# Editing a minibinder against a bacterial IS200/IS605 family transposase

The target was an IS200/IS605 family transposase from bacteria.

Target sequence: MHSFTGCLVHCVWSTKNRETCLSPDLRERLWPYLGGIAKRNQMKTLAIGGASDHVHILLSLPATSSVAKAMQLLKGNSSKWIREIFPTMHSFGWQALAQNKESLICRVRQLYGGT

Starting minibinder: QLELLPFMFFGITEKTIKKLVKVAKKLDPNVRVKVKPSEPDEDDDDEENTYNLSLYIRSDVEEELVDEFFEVLVQ

A model of the two together, with the target as the first chain:
């Protein structure tokens, strides 16, 4: 017996206007912070990476979660945190979620549990 | 001068580390690797040791490597 247990997703999103503002020091703190947001929301972070203007995240989502909700939580909470913690980044933002086809790219693999 | 991009992997097995590093070295033989033990999940009865892995990959091979990493992780 196999039942749907969730999805493995690969998502990519960018900074607003593709600003190259994610410094190496910021990324070293941001990746674990994103992992923490995911954990608090019942998602498992498998991998996080990226450059000064974008993020890749590989997540395991439970069947009860959607990619849209996951991205809203990750992007919303992380942008607030960046603006609060880094003095020079008080106006920081991610590229808008639903405004541009290229602002969020996701791949999905469905996962099924065994018998 | 190529930028090195940090990619972090959380709570993976030694077998998965070997696969990820092998894939990374195929495209960048000088890839930098950092491994640390991770905290086991108390609900995990398998007693498998898990690790956090950091790979520092070249920016010019980023998209190809991420695709390969995804394929390793879905297996």
């Amino acid at each position: 017996m196999h039942s749907f247990t969730g999805c493995l997703v690969h998502c990519v999103w960018s900074t607003k206007n593709r600003e190259t503002c994610l410094s190496p020091d910021l990324r070293e703190r941001l990746w674990p912070y994103l992992g923490g947001i995911a954990k608090r929301n019942q998602m498992k972070t498998l991998a996080i990476g990226g450059a000064s203007d974008h993020v890749h995240i590989l997540l395991s989502l439970p069947a009860t979660s959607s990619v849209a909700k996951a991205m809203q939580l990750l992007k919303g909470n992380s942008s607030k945190w960046i603006r609060e913690i880094f003095p020079t980044m008080h106006s920081f933002g991610w590229q808008a979620l639903a405004q541009n086809k290229e602002s969020l790219i996701c791949r999905v693999r469905q996962l099924y549990g065994g018998t | 001068q190529l930028e090195l991009l940090p990619f972090m992997f959380f709570g993976i097995t030694e077998k998965t580390i070997k696969k990820l590093v092998k894939v990374a070295k195929k495209l960048d033989p000088n890839v930098r690797v950092k491994v640390k033990p991770s905290e086991p999940d108390e609900d995990d009865d398998d007693e498998e040791n898990t690790y956090n892995l950091s790979l520092y990959i070249r920016s010019d091979v980023e998209e190809e490597l991420v695709d390969e990493f995804f394929e390793v992780l879905v297996q």

All structures and outcomes described here were predicted by a model, and none was measured in an experiment.

## The first strand and a loop away from the target

The first candidate paired F7Y with F10L and was computed to be strongly unfavorable. In the starting design, binder F7 lay against target G49, G50 and H56, while binder F10 touched target T45 and I48 and shared a backbone hydrogen bond with L46. With a hydroxyl added to one ring and the other ring removed, the binder could no longer be placed reliably on the target. Either edit might have been responsible, and both were dropped.

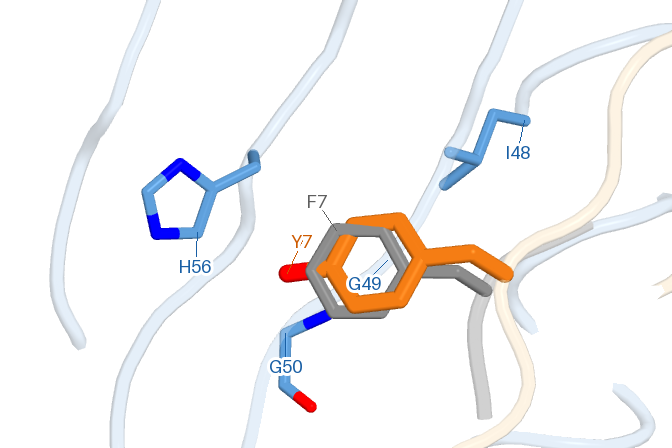
F7Y near target I48, G49, G50 and H56, with the old side chain in gray, the new one in orange and target residues in blue. Only one of the repeated predictions is pictured each time, with dashes for its possible hydrogen bonds; the description keeps to bonds found in a majority of the models.

D45P, in a binder loop, was computed to be favorable. Neither the aspartate nor the proline had a lasting contact with the target, so the interface did not explain the gain. Proline restricts the backbone and may have steadied the loop. This candidate became the best design so far.

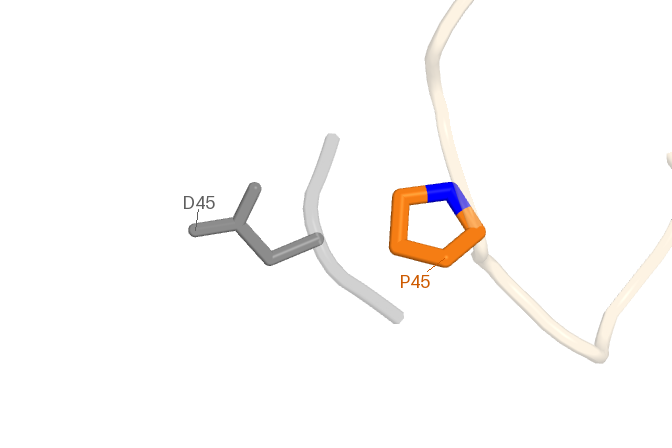
D45P, with the old binder laid onto the new pose and no target residue close enough to be drawn.

For F9W, the computed outcome was strongly unfavorable. Binder F9, on the first strand, rested on target A47, and tryptophan kept that contact while also reaching target L58. The added contact did not account for the loss, though the larger ring system may have fitted the available space poorly. F9 was retained.

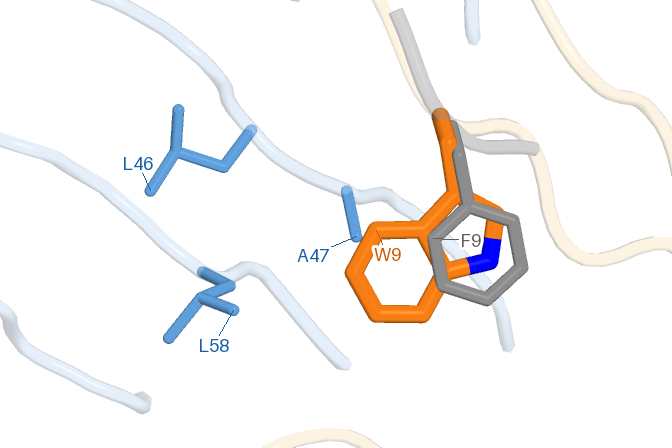
F9W beside target L46, A47 and L58.

P6T was computed to be favorable and was carried forward with D45P. Binder P6 had leaned on target R27 and hydrogen-bonded to W31 through its backbone. Threonine kept that bond, added hydrogen bonds to R27 and W31, and paired its backbone with that of target G50. Unlike proline, it has both a backbone NH and a hydroxyl, which probably suited a strand position among these polar partners. Nearby, binder E3 gained contact with target A51 and hydrogen bonds to S52, while binder L5 lost target G50 and A51 and binder M8 lost target E28.

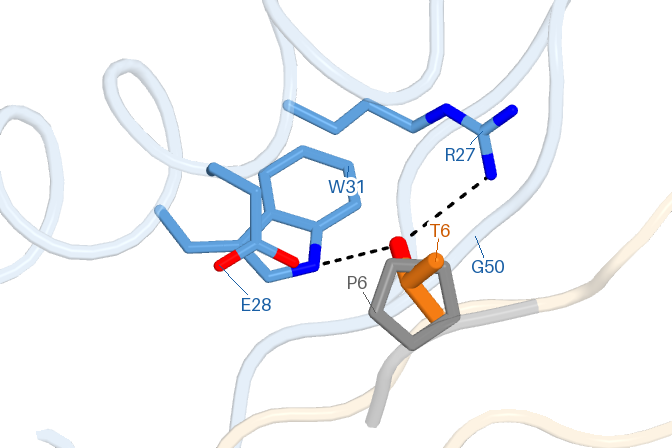
P6T among target R27, E28, W31 and G50.

## The helices and the target's sheet

V74E, near the end of the binder's second helix, was computed to be neutral. Valine had touched target L8, and glutamate preserved that contact while forming a salt bridge with target R109. An exposed charge pair may gain little over what both partners already get from water. The edit was not kept.

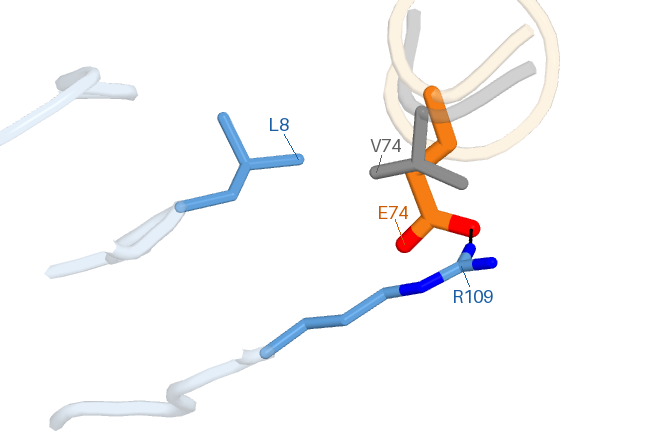
V74E next to target L8 and R109.

Replacing the glutamate at binder position 62, E62Y, was computed to be unfavorable. From the second helix, E62 had hydrogen-bonded to target H54 and H56, whereas tyrosine merely lay against H54. Binder F7 also lost target H56, and binder L4 gained target P24. The likely lesson was that these histidines were better served by a carboxylate than by an aromatic ring, and E62 stayed.

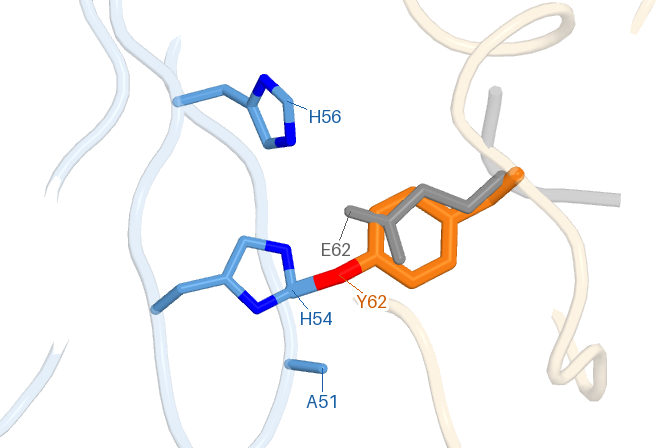
E62Y with target A51, H54 and H56.

Together, L27Y and V74L were computed to be favorable. Binder position 27, in the first helix, stayed clear of the target as either residue. At binder position 74, leucine kept valine's contact with target L8 and extended to R109, whose long side chain offers some nonpolar surface. Elsewhere, binder L4 gained target P24, binder F10 gained target G35, and binder F7 lost target H56. Leucine's reach was a plausible contributor, but neither edit was tested alone. Both joined the best design so far.

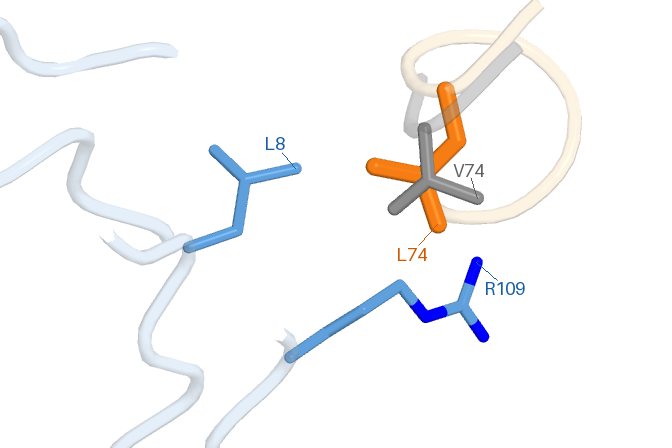
V74L against target L8 and R109.

## The strand pairing and the binder's outlying positions

The candidate carrying T6I and F7V was computed to be strongly unfavorable. Binder T6 had been hydrogen-bonded to target R27, W31 and G50, and binder F7 had covered target G49. After the edits, the model found no dependable placement for the binder. Isoleucine lacks threonine's hydroxyl and valine covers less surface than phenylalanine, so either could have undermined the strand. Neither was carried forward.

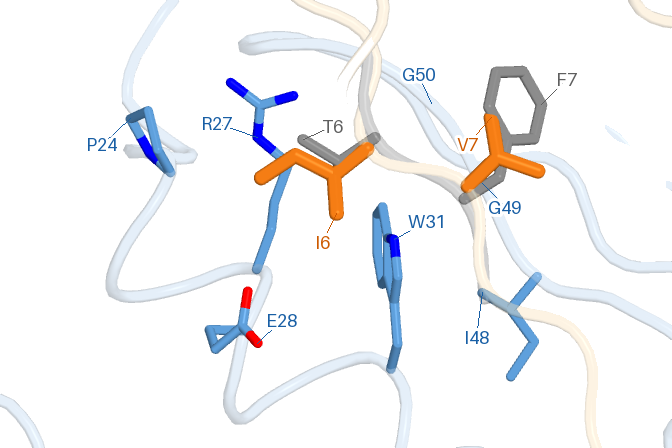
T6I and F7V, with the variant laid onto the earlier design's pose, near target R27, W31, G49 and G50.

E42P made no computed difference. This binder loop position did not engage the target before or after the edit. It lay close in sequence to P45, so a proline in this loop was evidently not beneficial everywhere. E42 remained.

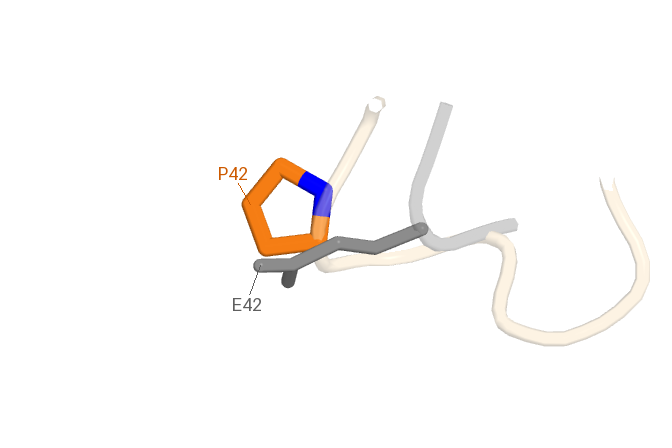
E42P, with no target residue near enough to be drawn.

Q1P combined with M8L was computed to be neutral. The binder's first residue stayed off the target in both forms. At binder position 8, leucine reproduced methionine's contacts with target W31 and P32 and its backbone hydrogen bond with I48, as might be expected of a nonpolar side chain of similar size. The best design so far was unchanged.

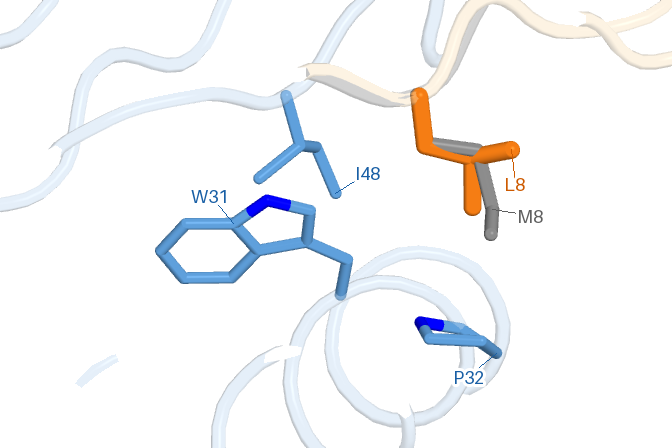
M8L beside target W31, P32 and I48.

The computed effect of I12V with K22A was also neutral. Binder position 12 lay further along the first strand and position 22 in the first helix, and neither made persistent contact with the target. Shortening both side chains seemed to be tolerated, but the edits were not adopted.

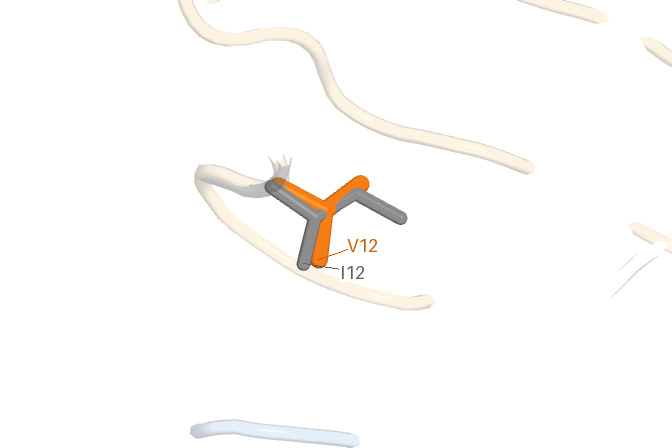
I12V, with no target residue within drawing range.

F9Q was computed to be strongly unfavorable. Where binder F9 had rested on target A47, glutamine only grazed L46 and A47, and the whole binder shifted. Binder T6 lost its hydrogen bond to target R27, binder Y56 lost its bond to target E28, and binder F10 left target G35, although binder F70 picked up target H56. With both a bulkier aromatic and a polar residue faring badly, this position appeared to need phenylalanine's particular size and nonpolar character. F9 was again retained.

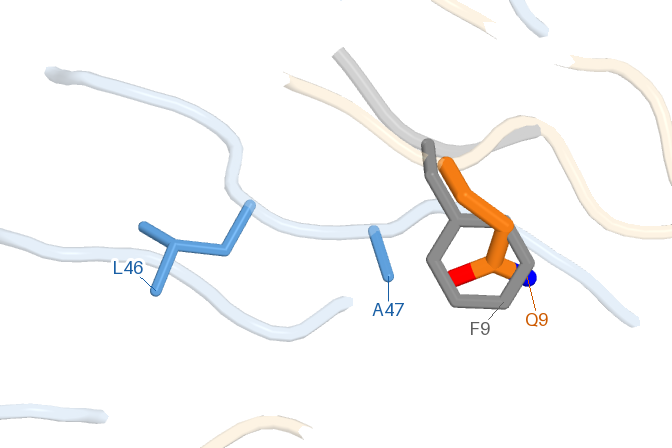
F9Q near target L46 and A47.

## The second helix and the first two strands

A candidate with E42P and F70I was computed to be neutral. The binder's loop proline again stayed away from the target. On the second helix, binder F70 had spanned target H10 and L58, and isoleucine held on to H10 alone. Giving up L58 carried no evident cost in this combination, but there was no gain to keep.

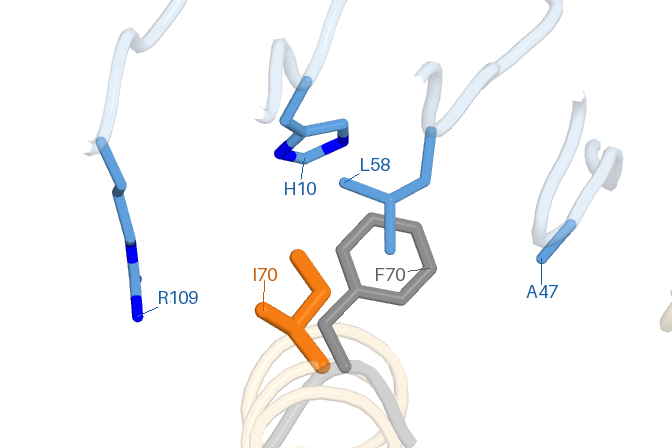
F70I with target H10, A47, L58 and R109.

V35I, on the binder's second strand, had no computed effect. Neither residue engaged the target, and both are branched, nonpolar residues that suit strands. V35 stayed in place.

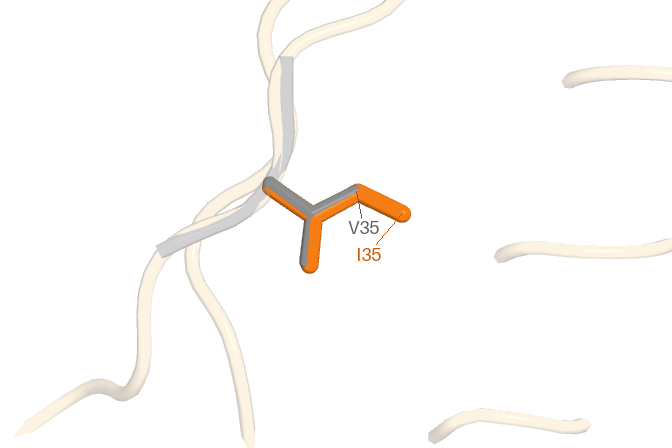
V35I, with no target residue close enough to be shown.

F70H was computed to be neutral and was not kept. Histidine at this binder position touched target H10 and L58, just as phenylalanine had. The site thus appeared to accept a smaller, more polar ring as well as a branched aliphatic side chain.

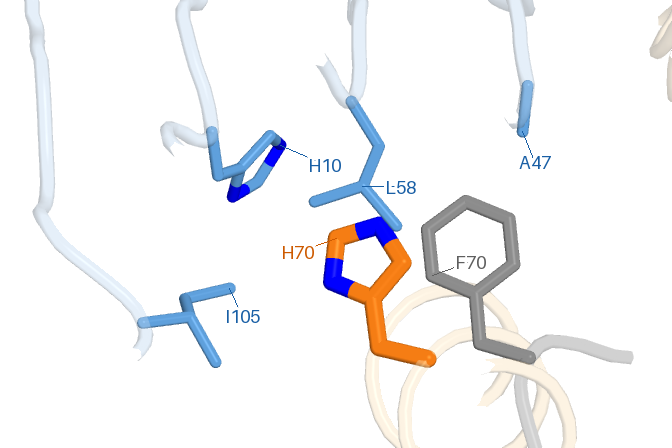
F70H among target H10, A47, L58 and I105.

On its own, M8L was computed to be neither favorable nor unfavorable. The binder's leucine again sat against target W31 and P32, with the backbone bond to I48 intact. This supported the reading that the site needed nonpolar bulk more than methionine's sulfur or flexibility. M8 was retained.

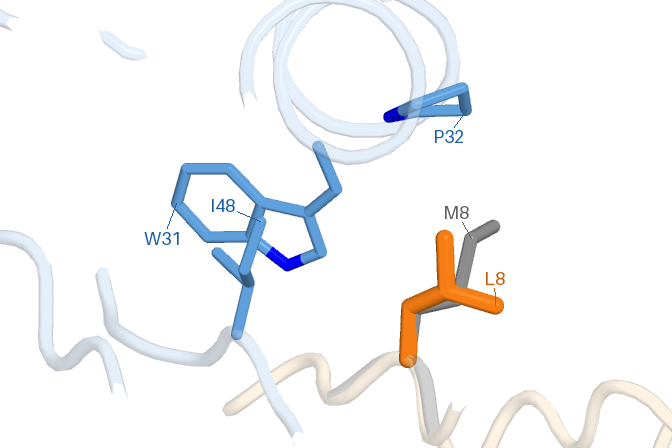
M8L against target W31, P32 and I48.

The computed outcome of F7I was neutral. Isoleucine covered target G49 as binder F7 had, while binder L5 regained target G50 and binder E62 lost its close fit against target H54. A ring was therefore not required at position 7 in this design. That made T6I the likelier culprit in the earlier T6I and F7V pair, although valine is smaller than isoleucine and the question stayed open. The edit was not adopted.

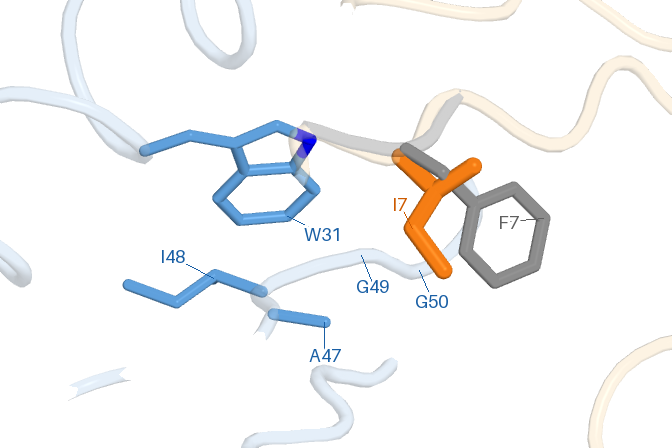
F7I near target W31, A47, I48, G49 and G50.

M8L with E48D was likewise computed to be neutral. Leucine at binder position 8 once more maintained the contacts with target W31, P32 and I48. Binder position 48, in a loop, kept its negative charge and remained out of contact with the target. Neither edit was taken forward.

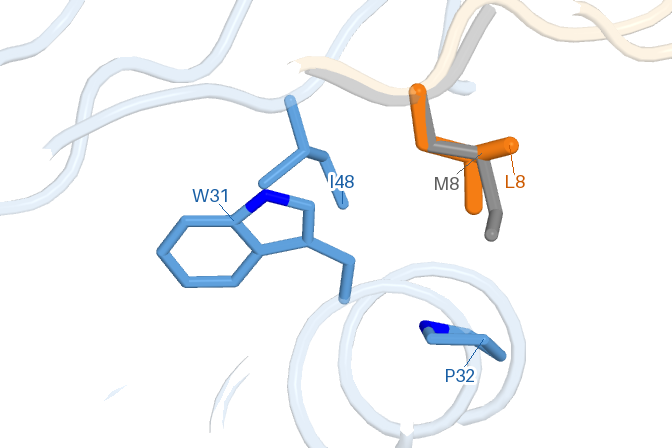
M8L alongside target W31, P32 and I48.

F70I alone was computed to be neutral. The binder's isoleucine kept target H10 and, in this model, exchanged L58 for R109. All the residues tried at position 70 touched H10, while their other partners varied without changing the outcome. F70 was left as it was.

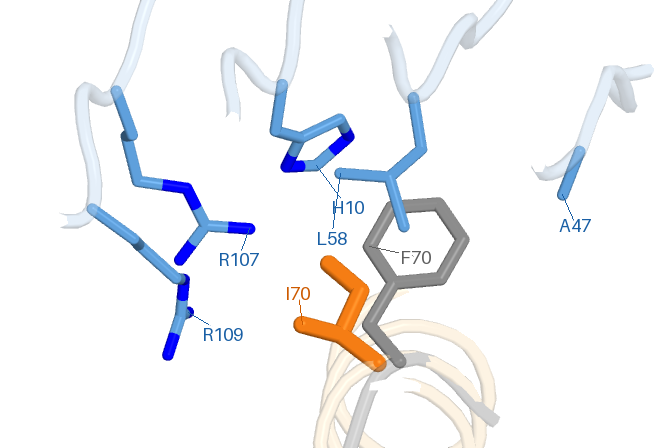
F70I with target H10, A47, L58, R107 and R109.

## The complex as a whole

The best design overall carried P6T, L27Y, D45P and V74L. It was computed to be much more favorable than the starting design, and its interface was predicted with confidence.

Final minibinder: QLELLTFMFFGITEKTIKKLVKVAKKYDPNVRVKVKPSEPDEDDPDEENTYNLSLYIRSDVEEELVDEFFEVLLQ

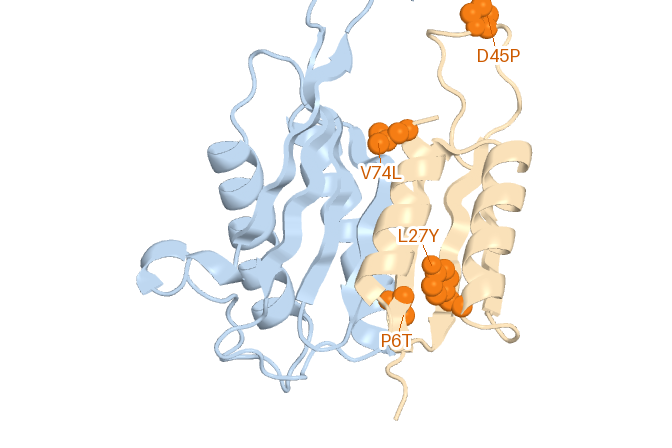
The whole final complex, with the target in pale blue, the binder in pale orange and side chains that differ from the start as orange spheres.

The predictions favored a binder strand paired with the target's strand, with backbone hydrogen bonds from binder positions 6, 8 and 10 to target G50, I48 and L46. At binder position 6, they favored threonine, which also hydrogen-bonded to target R27 and W31. Binder position 9 was best left as phenylalanine over target A47. Binder position 7 accepted phenylalanine or isoleucine over target G49, and binder position 8 accepted methionine or leucine against target W31 and P32. Binder F10 contacted target P32, G35, T45, A47 and I48, though it was never edited alone.

On the binder's second helix, the predictions favored glutamate at position 62, facing target H54 and H56. Binder position 70 was permissive, taking phenylalanine, isoleucine or histidine against target H10. Leucine at binder position 74 reached target L8 and R109, but its apparent benefit could not be separated from that of L27Y. The salt bridge from binder D67 to target R107 and the hydrogen bond from binder Y56 to target E28 were present but untested. Away from the interface, proline was favored at binder position 45.

The predictions argued against tryptophan or glutamine at binder position 9, tyrosine at position 62, and the combinations F7Y with F10L and T6I with F7V. Neither an extra contact nor a new salt bridge was enough in itself to improve a design, and the models favored preserving the paired strand, its nonpolar side chains and the hydrogen bonds around it.